Reshaping a nanobody interface against a bacterial YjbQ family protein

The target is a bacterial protein of the YjbQ family. Its binding site combines an exposed N-terminal β-strand, the helix beside it and parts of nearby loops. All structures and binding effects described here come from computational prediction, and none has been measured.

Target sequence: MGELLHVRTTATKEVVDLTDRVQTIVRQAKMKEGLCCLFVSHTTAGLTTGEIGEGTEEDFLQIVEQIIPRIRFRHAHDPSHAWSHMAASLLGPSLAIPVSSGKLALGTWQSVMLVELDGPRERTIHCMLYPERQL

Starting nanobody sequence: QVQLVESGGGLVQAGGSLRLSCAASGSISDNYLMGWYRQAPGKQRELVAAIFDGRMWIYADSVKGRFTISRDNAKNTVYLQMNSLKPGDTAVYYCNLDTTRRNGGTDYWGQGTQVTVSS

Folding the sequences together gives this model.
């Protein structure tokens, strides 16, 4: 069984740094070695890793806006939101992060990012921990 | 250096409600998680609910929809509203304050408060 991390986003588009919160979940589970899997169960938010700080996350959002074009969408129930569905699908809904010595095995500048594309909303992220089997 | 004072436990009939409080005092660093864990006899301590600030929180599946965690930052106090209590909720409930960051951190525990749900 996993944990459900709930996040209230506060802007239409936003990067939320999950790194310390996910690290807390790993620590409290006392997992030393294994895999941390994250899955956002929403069609208009994604998960990725990247640098956060000094406006880098705003630059990231601007790049996402620029490289995913506004086309003539056929989305029947709300065409105004079709872009955010497409962008979220391209970013992806999941991450798998190794855990070593009780820590997420992230690079120095690598943060775990929830990317909000149609906020503000309450978002739910499944955090599943899979310990390495000890032989 | 950090002290946690729990209150609000007790005996209650199934279907009833309790509200737990945990006040934190002492030398508290920025950006911390507060929450509740419980331990029933013969079982491991398990997460019940935790809140990082006003915008990120966690609930165990077994309490989702019945328990609500909230936080008063001015008082460094966390609350657990426990509704629709079941005999399976019987446990010692521990307050936890966790300062874990990617670079390290520690946690602090309260003394625990007994919650007993009779059928």
């Amino acid at each position: 069984m996993g944990e459900l991390l709930h996040v209230r986003t506060t802007a239409t588009k936003e990067v939320v740094d999950l790194t310390d919160r996910v690290q807390t979940i790993v620590r409290q589970a006392k997992m030393k070695e294994g895999l941390c899997c994250l899955f956002v169960s929403h069609t208009t938010a994604g998960l990725t890793t990247g640098e956060i700080g000094e406006g880098t996350e705003e630059d990231f959002l601007q790049i996402v806006e620029q490289i995913i074009p506004r086309i003539r969408f056929r989305h029947a129930h709300d065409p105004s939101h079709a872009w955010s569905h497409m962008a979220a699908s391209l970013l992806g809904p999941s991450l798998a992060i190794p855990v070593s010595s009780g820590k997420l095995a992230l690079g120095t500048w690598q943060s775990v990012m929830l990317v909000e594309l149609d906020g503000p909303r309450e978002r739910t992220i499944h955090c599943m921990l899979y310990p390495e089997r000890q032989l | 250096q950090v002290q946690l004072v729990e209150s609000g436990g007790g005996l209650v009939q199934a279907g009833g409600s309790l509200r737990l409080s945990c006040a934190a005092s002492g030398s508290i660093s920025d950006n911390y998680l507060m929450g509740w864990y419980r331990q029933a006899p013969g079982k491991q301590r398990e997460l019940v609910a935790a809140i990082f600030d006003g915008r990120m929180w966690i609930y165990a599946d077994s309490v989702k929809g019945r328990f609500t965690i909230s936080r008063d930052n001015a008082k460094n106090t966390v609350y657990l509203q426990m509704n629709s209590l079941k005999p399976g909720d019987t446990a010692v409930y521990y307050c936890n304050l966790d300062t874990t960051r990617r670079n390290g951190g520690t946690d602090y525990w309260g003394q625990g408060t007994q919650v007993t749900v009779s059928s």

Residues are numbered sequentially along each chain, without an antibody numbering scheme. In the starting model, the binder's CDR2 loop runs along the target strand, pairing with the backbone of H6 and R8, while CDR3 lies across the target helix from D20 to Q28. Each round applies one or more mutations to the running best binder.

Round 1 introduces F52→Q/T100→K/D107→W, and the binder is now predicted to bind far less readily. Beforehand, F52 rests on target R21 and T24, T100 sits against target Q23, T24 and R27, and D107 forms a salt bridge with that arginine. The variant cannot be placed reliably. Removing an acid and adding a lysine near target R27 may be unfavorable, but the three mutations cannot be separated.

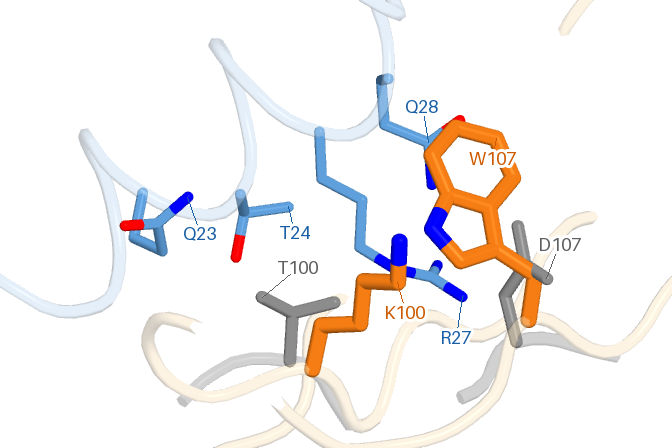
T100→K and D107→W, laid onto the earlier pose near target Q23, T24, R27 and Q28, with old side chains gray, new ones orange and target residues blue. Here and below, any dashes link polar atoms that lie close in one sampled model; the description keeps to bonds found in a majority of the models.

In round 2, the outcome of I58→F is a large loss of predicted binding. I58 fits against target E3, L5 and I25, where strand meets helix, and with phenylalanine the model finds no dependable binding arrangement. The rigid ring is probably too bulky for this space.

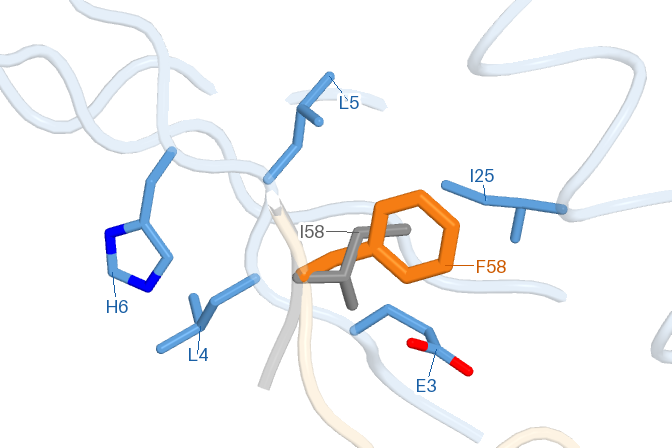
I58→F beside target E3, L5 and I25.

Computed affinity after L33→M, in round 3, stands above that of the running best. Both side chains lie against target T24 from CDR1, and a salt bridge appears elsewhere, between binder R101 and target D20. Unbranched methionine may adapt better to the helix surface, although the unchanged local contact does not explain the gain. M33 is carried forward.

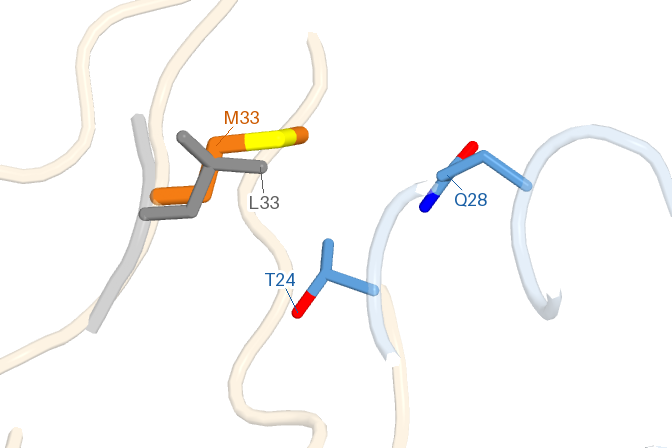
L33→M beside target T24 and Q28.

Predicted affinity for the M56→L/N96→Q variant of round 4 goes down sharply. M56 touches target V7, L18 and R21, whereas leucine exchanges L18 for L5, and binder F52 loses its own contact with target L5. Position 96 only grazes target Q28 in either form. Branched leucine may lack methionine's reach, though N96→Q could also contribute.

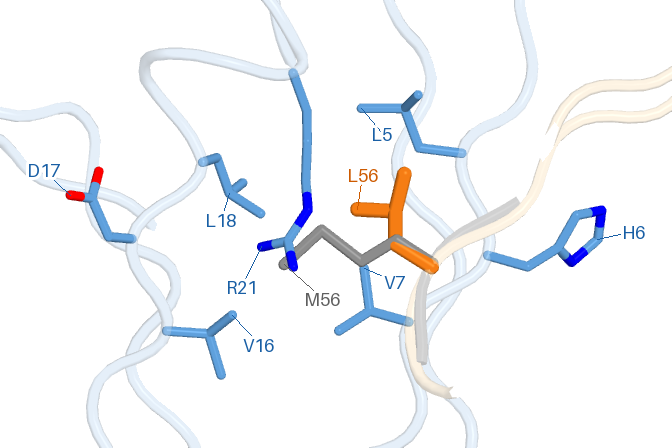
M56→L among target L5, V7, L18 and R21.

After M33→Q/I58→L/N103→D, in round 5, the modelled affinity is higher. Q33 only brushes target R21 and T24, L58 keeps the hydrophobic contacts with target L5 and I25 while giving up E3, and position 103 remains at the margin of target K103. Binder Y59 gains a backbone hydrogen bond to target L4, which binder K64 now also touches, although binder Y37 and F52 lose contacts. Longer strand pairing may explain the gain, but no single mutation can be credited. All three are kept.

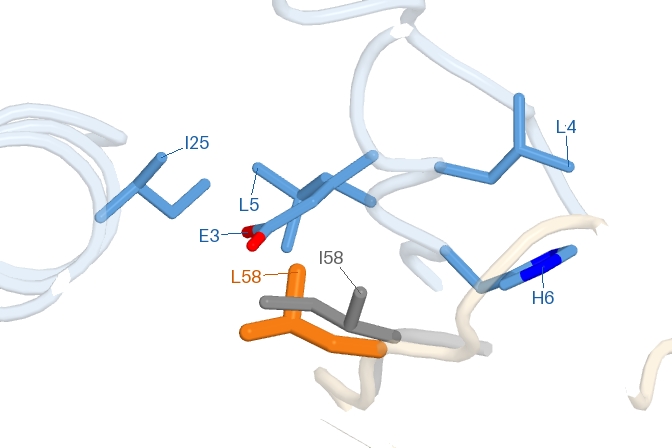
I58→L beside target E3, L4, L5 and I25.

Carrying D98→G in round 6, the binder is expected to bind far less readily. D98, in CDR3, forms a salt bridge with target R27 and a hydrogen bond to target Q28, and glycine scarcely reaches either. Binder T100 also loses its hold on target Q23 and R27. New hydrogen bonds from binder Q33, Y37 and N96 to target Q28 do not compensate, suggesting that the aspartate both pairs with the arginine and steadies the loop.

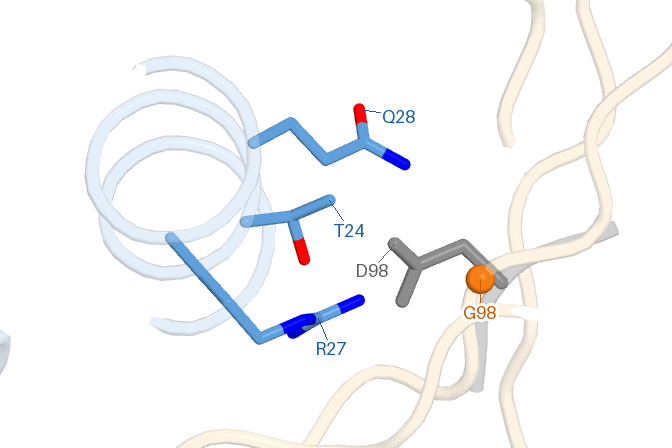
D98→G facing target T24, R27 and Q28.

The predicted outcome of D98→P/T100→I/D103→N, in round 7, is a large loss of binding. Proline merely rests on target Q28, and isoleucine lies against target D20 instead of threonine's site among Q23, T24 and R27. Position 103 stays peripheral. Losing both the salt bridge and the hydroxyl's hydrogen bond to target R27 is a likely cause, consistent with round 6.

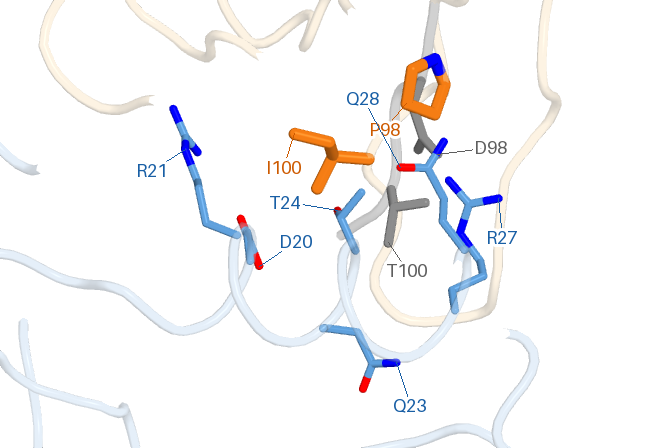
D98→P and T100→I near target D20, Q23, T24, R27 and Q28.

In round 8, computed affinity after R55→Y/R101→T stands above that of the running best. Tyrosine preserves the backbone pairing with target R8 and lies against target T10, giving up arginine's extra hydrogen bond to R8 and its salt bridge with target E14. T101 settles against target D20, which R101 only skims in the preceding model, and binder T100 gains a backbone hydrogen bond to target T24. Closer packing at either position may outweigh an exposed charge pair. Both mutations are carried forward.

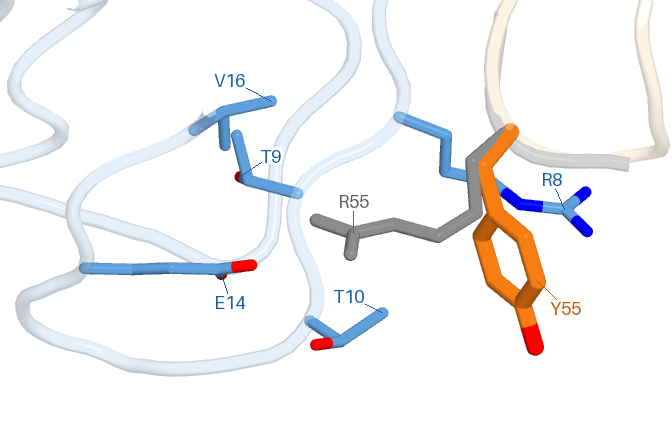
R55→Y beside target R8, T10 and E14.

Predicted affinity for the Q33→M/Y59→N/G105→A variant of round 9 falls steeply. In the running best, Q33 now hydrogen-bonds to target R21, and methionine replaces that bond with packing against R21 and T24. N59 keeps the backbone bond to target L4 but substitutes a hydrogen bond for tyrosine's packing against target H6. A105 touches target R27 without glycine's backbone hydrogen bond. Any of these exchanges could be responsible.

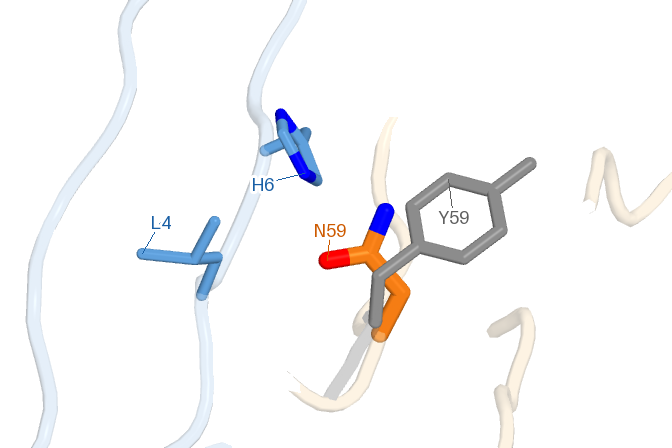
Y59→N beside target L4 and H6.

After Y59→N/D103→N/G105→A, in round 10, the expected affinity is much lower. Positions 59 and 105 change their contacts as in round 9, and N103 drifts from the faint contact with target K103. Because Q33 is retained, this loss does not depend on methionine there, and suspicion falls on the two shared mutations.

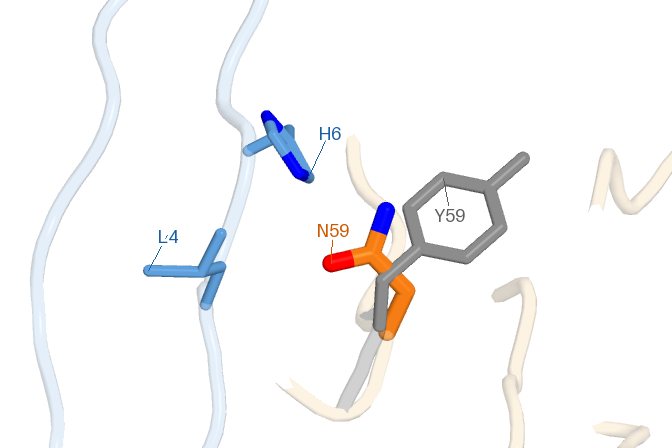
Y59→N with target L4 and H6 shown.

With M56→H/L58→F/T100→L in round 11, the binder is predicted to engage the target far less readily. M56 and L58 normally cover target V7, R21, L5 and I25, while T100 hydrogen-bonds to the helix. No trustworthy pose emerges, so the new contacts are unknown. Phenylalanine at 58 is damaging alone in round 2 and may suffice here.

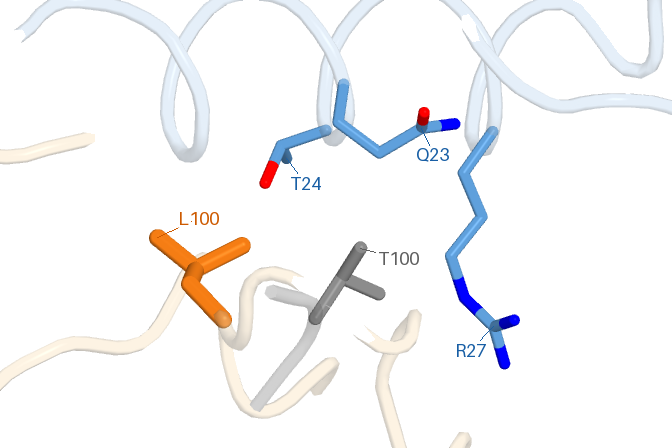
T100→L near target Q23, T24 and R27.

In round 12, the outcome of Y59→N alone is a large loss of computed binding. Y59 pairs with the backbone of target L4 and rests against target H6, whereas the variant's position is uncertain. Since asparagine can make the same backbone bond in rounds 9 and 10, the aromatic ring seems to be what matters. Its removal could account for those earlier losses too.

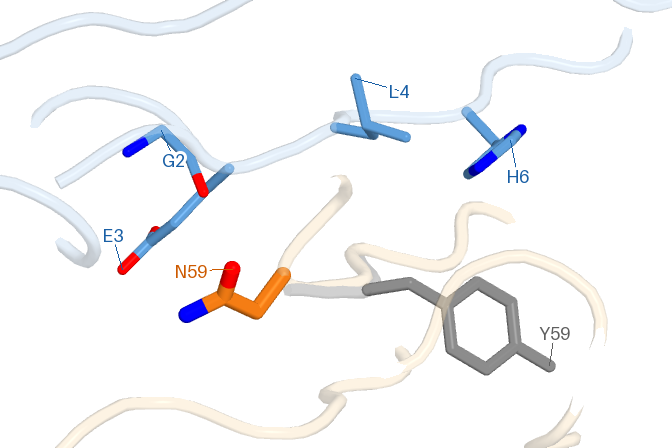
Y59→N, laid onto the earlier pose, near target G2, E3, L4 and H6.

Modelled affinity after G54→D/Y55→G/G105→A, in round 13, stands far below that of the running best. D54 gains a salt bridge with target R21 but loses glycine's backbone bond to target R8, and G55 keeps no stable contact with either R8 or T10 of the target. A105 again lacks the hydrogen bond to target R27. Binder Y59 also leaves target H6, suggesting that CDR2 loosens along the strand.

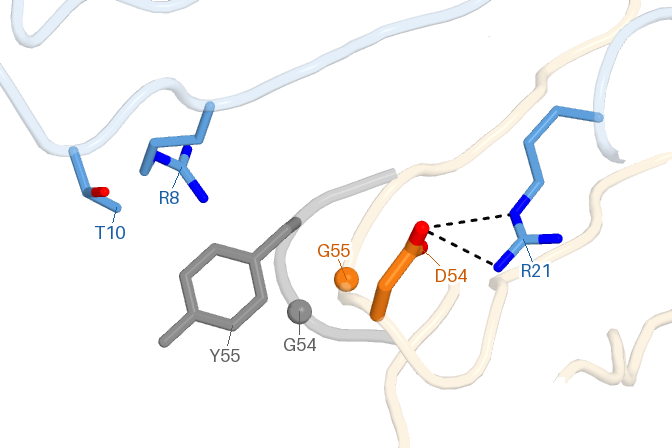
G54→D and Y55→G near target R8, T10 and R21.

Predicted affinity for the G54→S/N96→V/D103→E variant of round 14 drops markedly. Serine loses the backbone bond to target R8, V96 remains marginal to target Q28, and E103 gains a backbone hydrogen bond with target K103. As in round 13, binder Q33 loses its bond to target R21. Glycine may permit a turn that other residues resist, although position 54 is never changed alone.

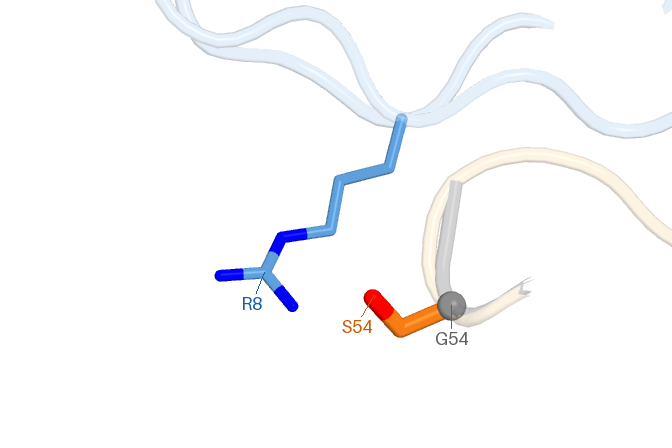
G54→S beside target R8.

After F52→E/T106→P/D107→E, in round 15, the computed affinity is much lower. In the running best, F52 leans on target R21, T106 grazes target R27, and D107 bonds to target R27 and Q28. The variant has no reliable pose from which to read a cause. Loss of the ring, a proline constraint in CDR3 and a longer acid are all candidates.

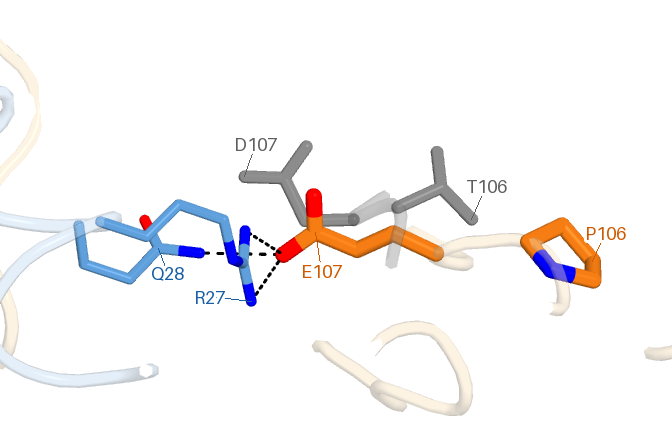
T106→P and D107→E near target R27 and Q28.

Round 16 introduces F52→S/L58→F/T100→A, and the binder is expected to bind far less readily. The mutations remove the ring against target R21 and the hydroxyl beside target R27, and again put phenylalanine at the position facing target L5 and I25. Like the other F58 variants, this one cannot be positioned with confidence, so it says little about the two smaller side chains.

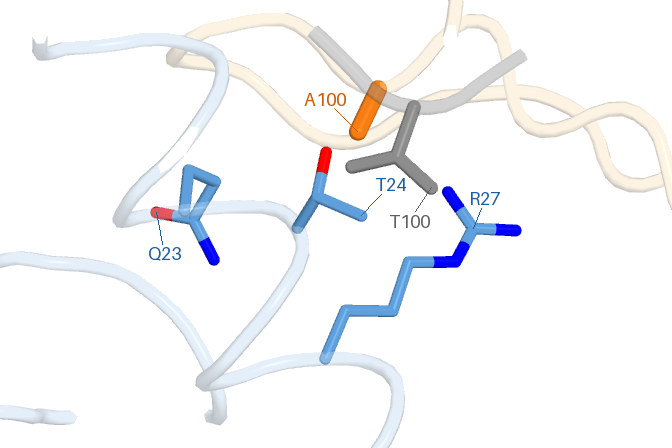
T100→A near target Q23, T24 and R27.

The modelled outcome of Y55→R/T100→S/T101→R, in round 17, is a large loss of binding. R55 recovers its salt bridge with target E14 at the expense of T10, and R101 still touches target D20. Serine keeps the hydrogen bond to target R27 and contact with T24, but loses threonine's packing against target Q23 and R27 and its backbone bonds to the helix. Threonine's methyl group may therefore matter, though the simultaneous reversal of round 8 obscures its share.

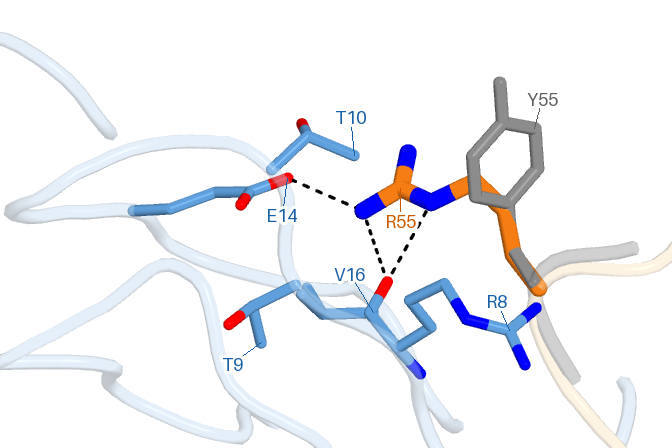
Y55→R beside target R8, T10 and E14.

In round 18, predicted affinity after Q33→M stands far below that of the running best. Methionine trades the hydrogen bond to target R21 for packing against target T24, and added contacts from binder Y37 and F52 do not make up the difference. Together with round 3, this suggests that position 33 suits a flexible, unbranched side chain, preferably one with a polar tip.

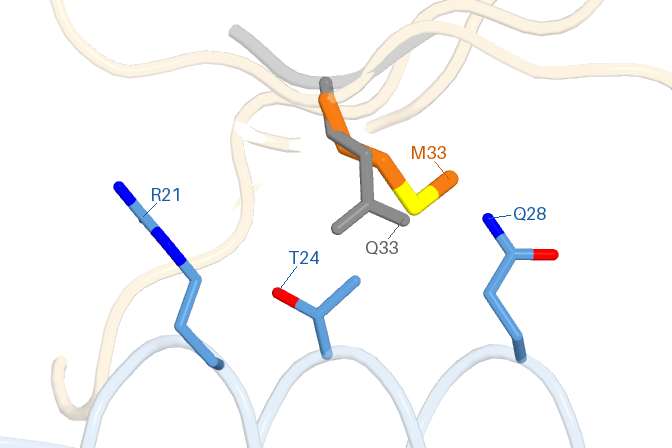
Q33→M near target R21, T24 and Q28.

The best design overall is that of round 8, which differs from the start by L33→Q/R55→Y/I58→L/R101→T/N103→D. Its predicted binding is far better than that of the starting nanobody, and its interface is modelled with confidence.

Final sequence: QVQLVESGGGLVQAGGSLRLSCAASGSISDNYQMGWYRQAPGKQRELVAAIFDGYMWLYADSVKGRFTISRDNAKNTVYLQMNSLKPGDTAVYYCNLDTTTRDGGTDYWGQGTQVTVSS

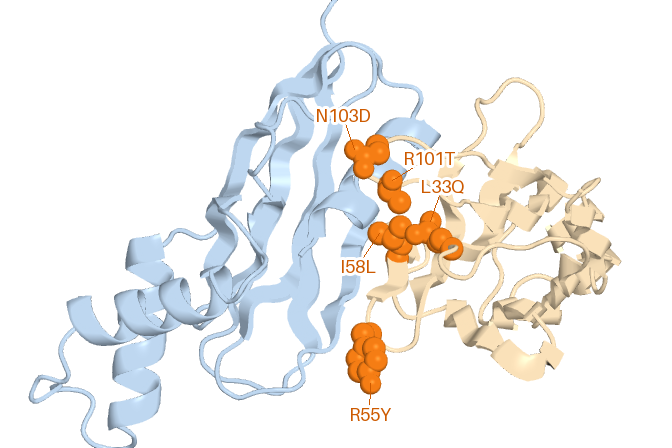
The whole final complex, with the target pale blue, the binder pale orange and side chains that differ from the start as orange spheres.

Along the target strand, the predictions favor a binder that makes backbone hydrogen bonds from G54 and Y55 to target R8, W57 to target H6, Y59 to target L4 and D61 to target G2. Aromatic side chains at 55, 57 and 59 cover this pairing, with direct evidence for the ring at 59. Between strand and helix, the favored residues are methionine at 56 and a medium-sized aliphatic residue at 58. Along the helix, they are glutamine at 33 to bond with target R21, F52 to rest against it, and aspartates at 98 and 107 to meet target R27 and Q28. Threonine at 100 supplies both packing and hydrogen bonds, while T101 and R102 hold the end near target D20.

Single mutations argue against phenylalanine at 58, asparagine at 59, glycine at 98 and a return to methionine at 33. Replacing binder F52, G54, M56, T100, G105 or D107 also accompanies large predicted losses, but only in combination, so those cautions are less certain. Overall, the predictions favor keeping the strand pairing intact, leaving the space by target L5 and I25 uncrowded, and preserving the polar partners of target R21 and R27.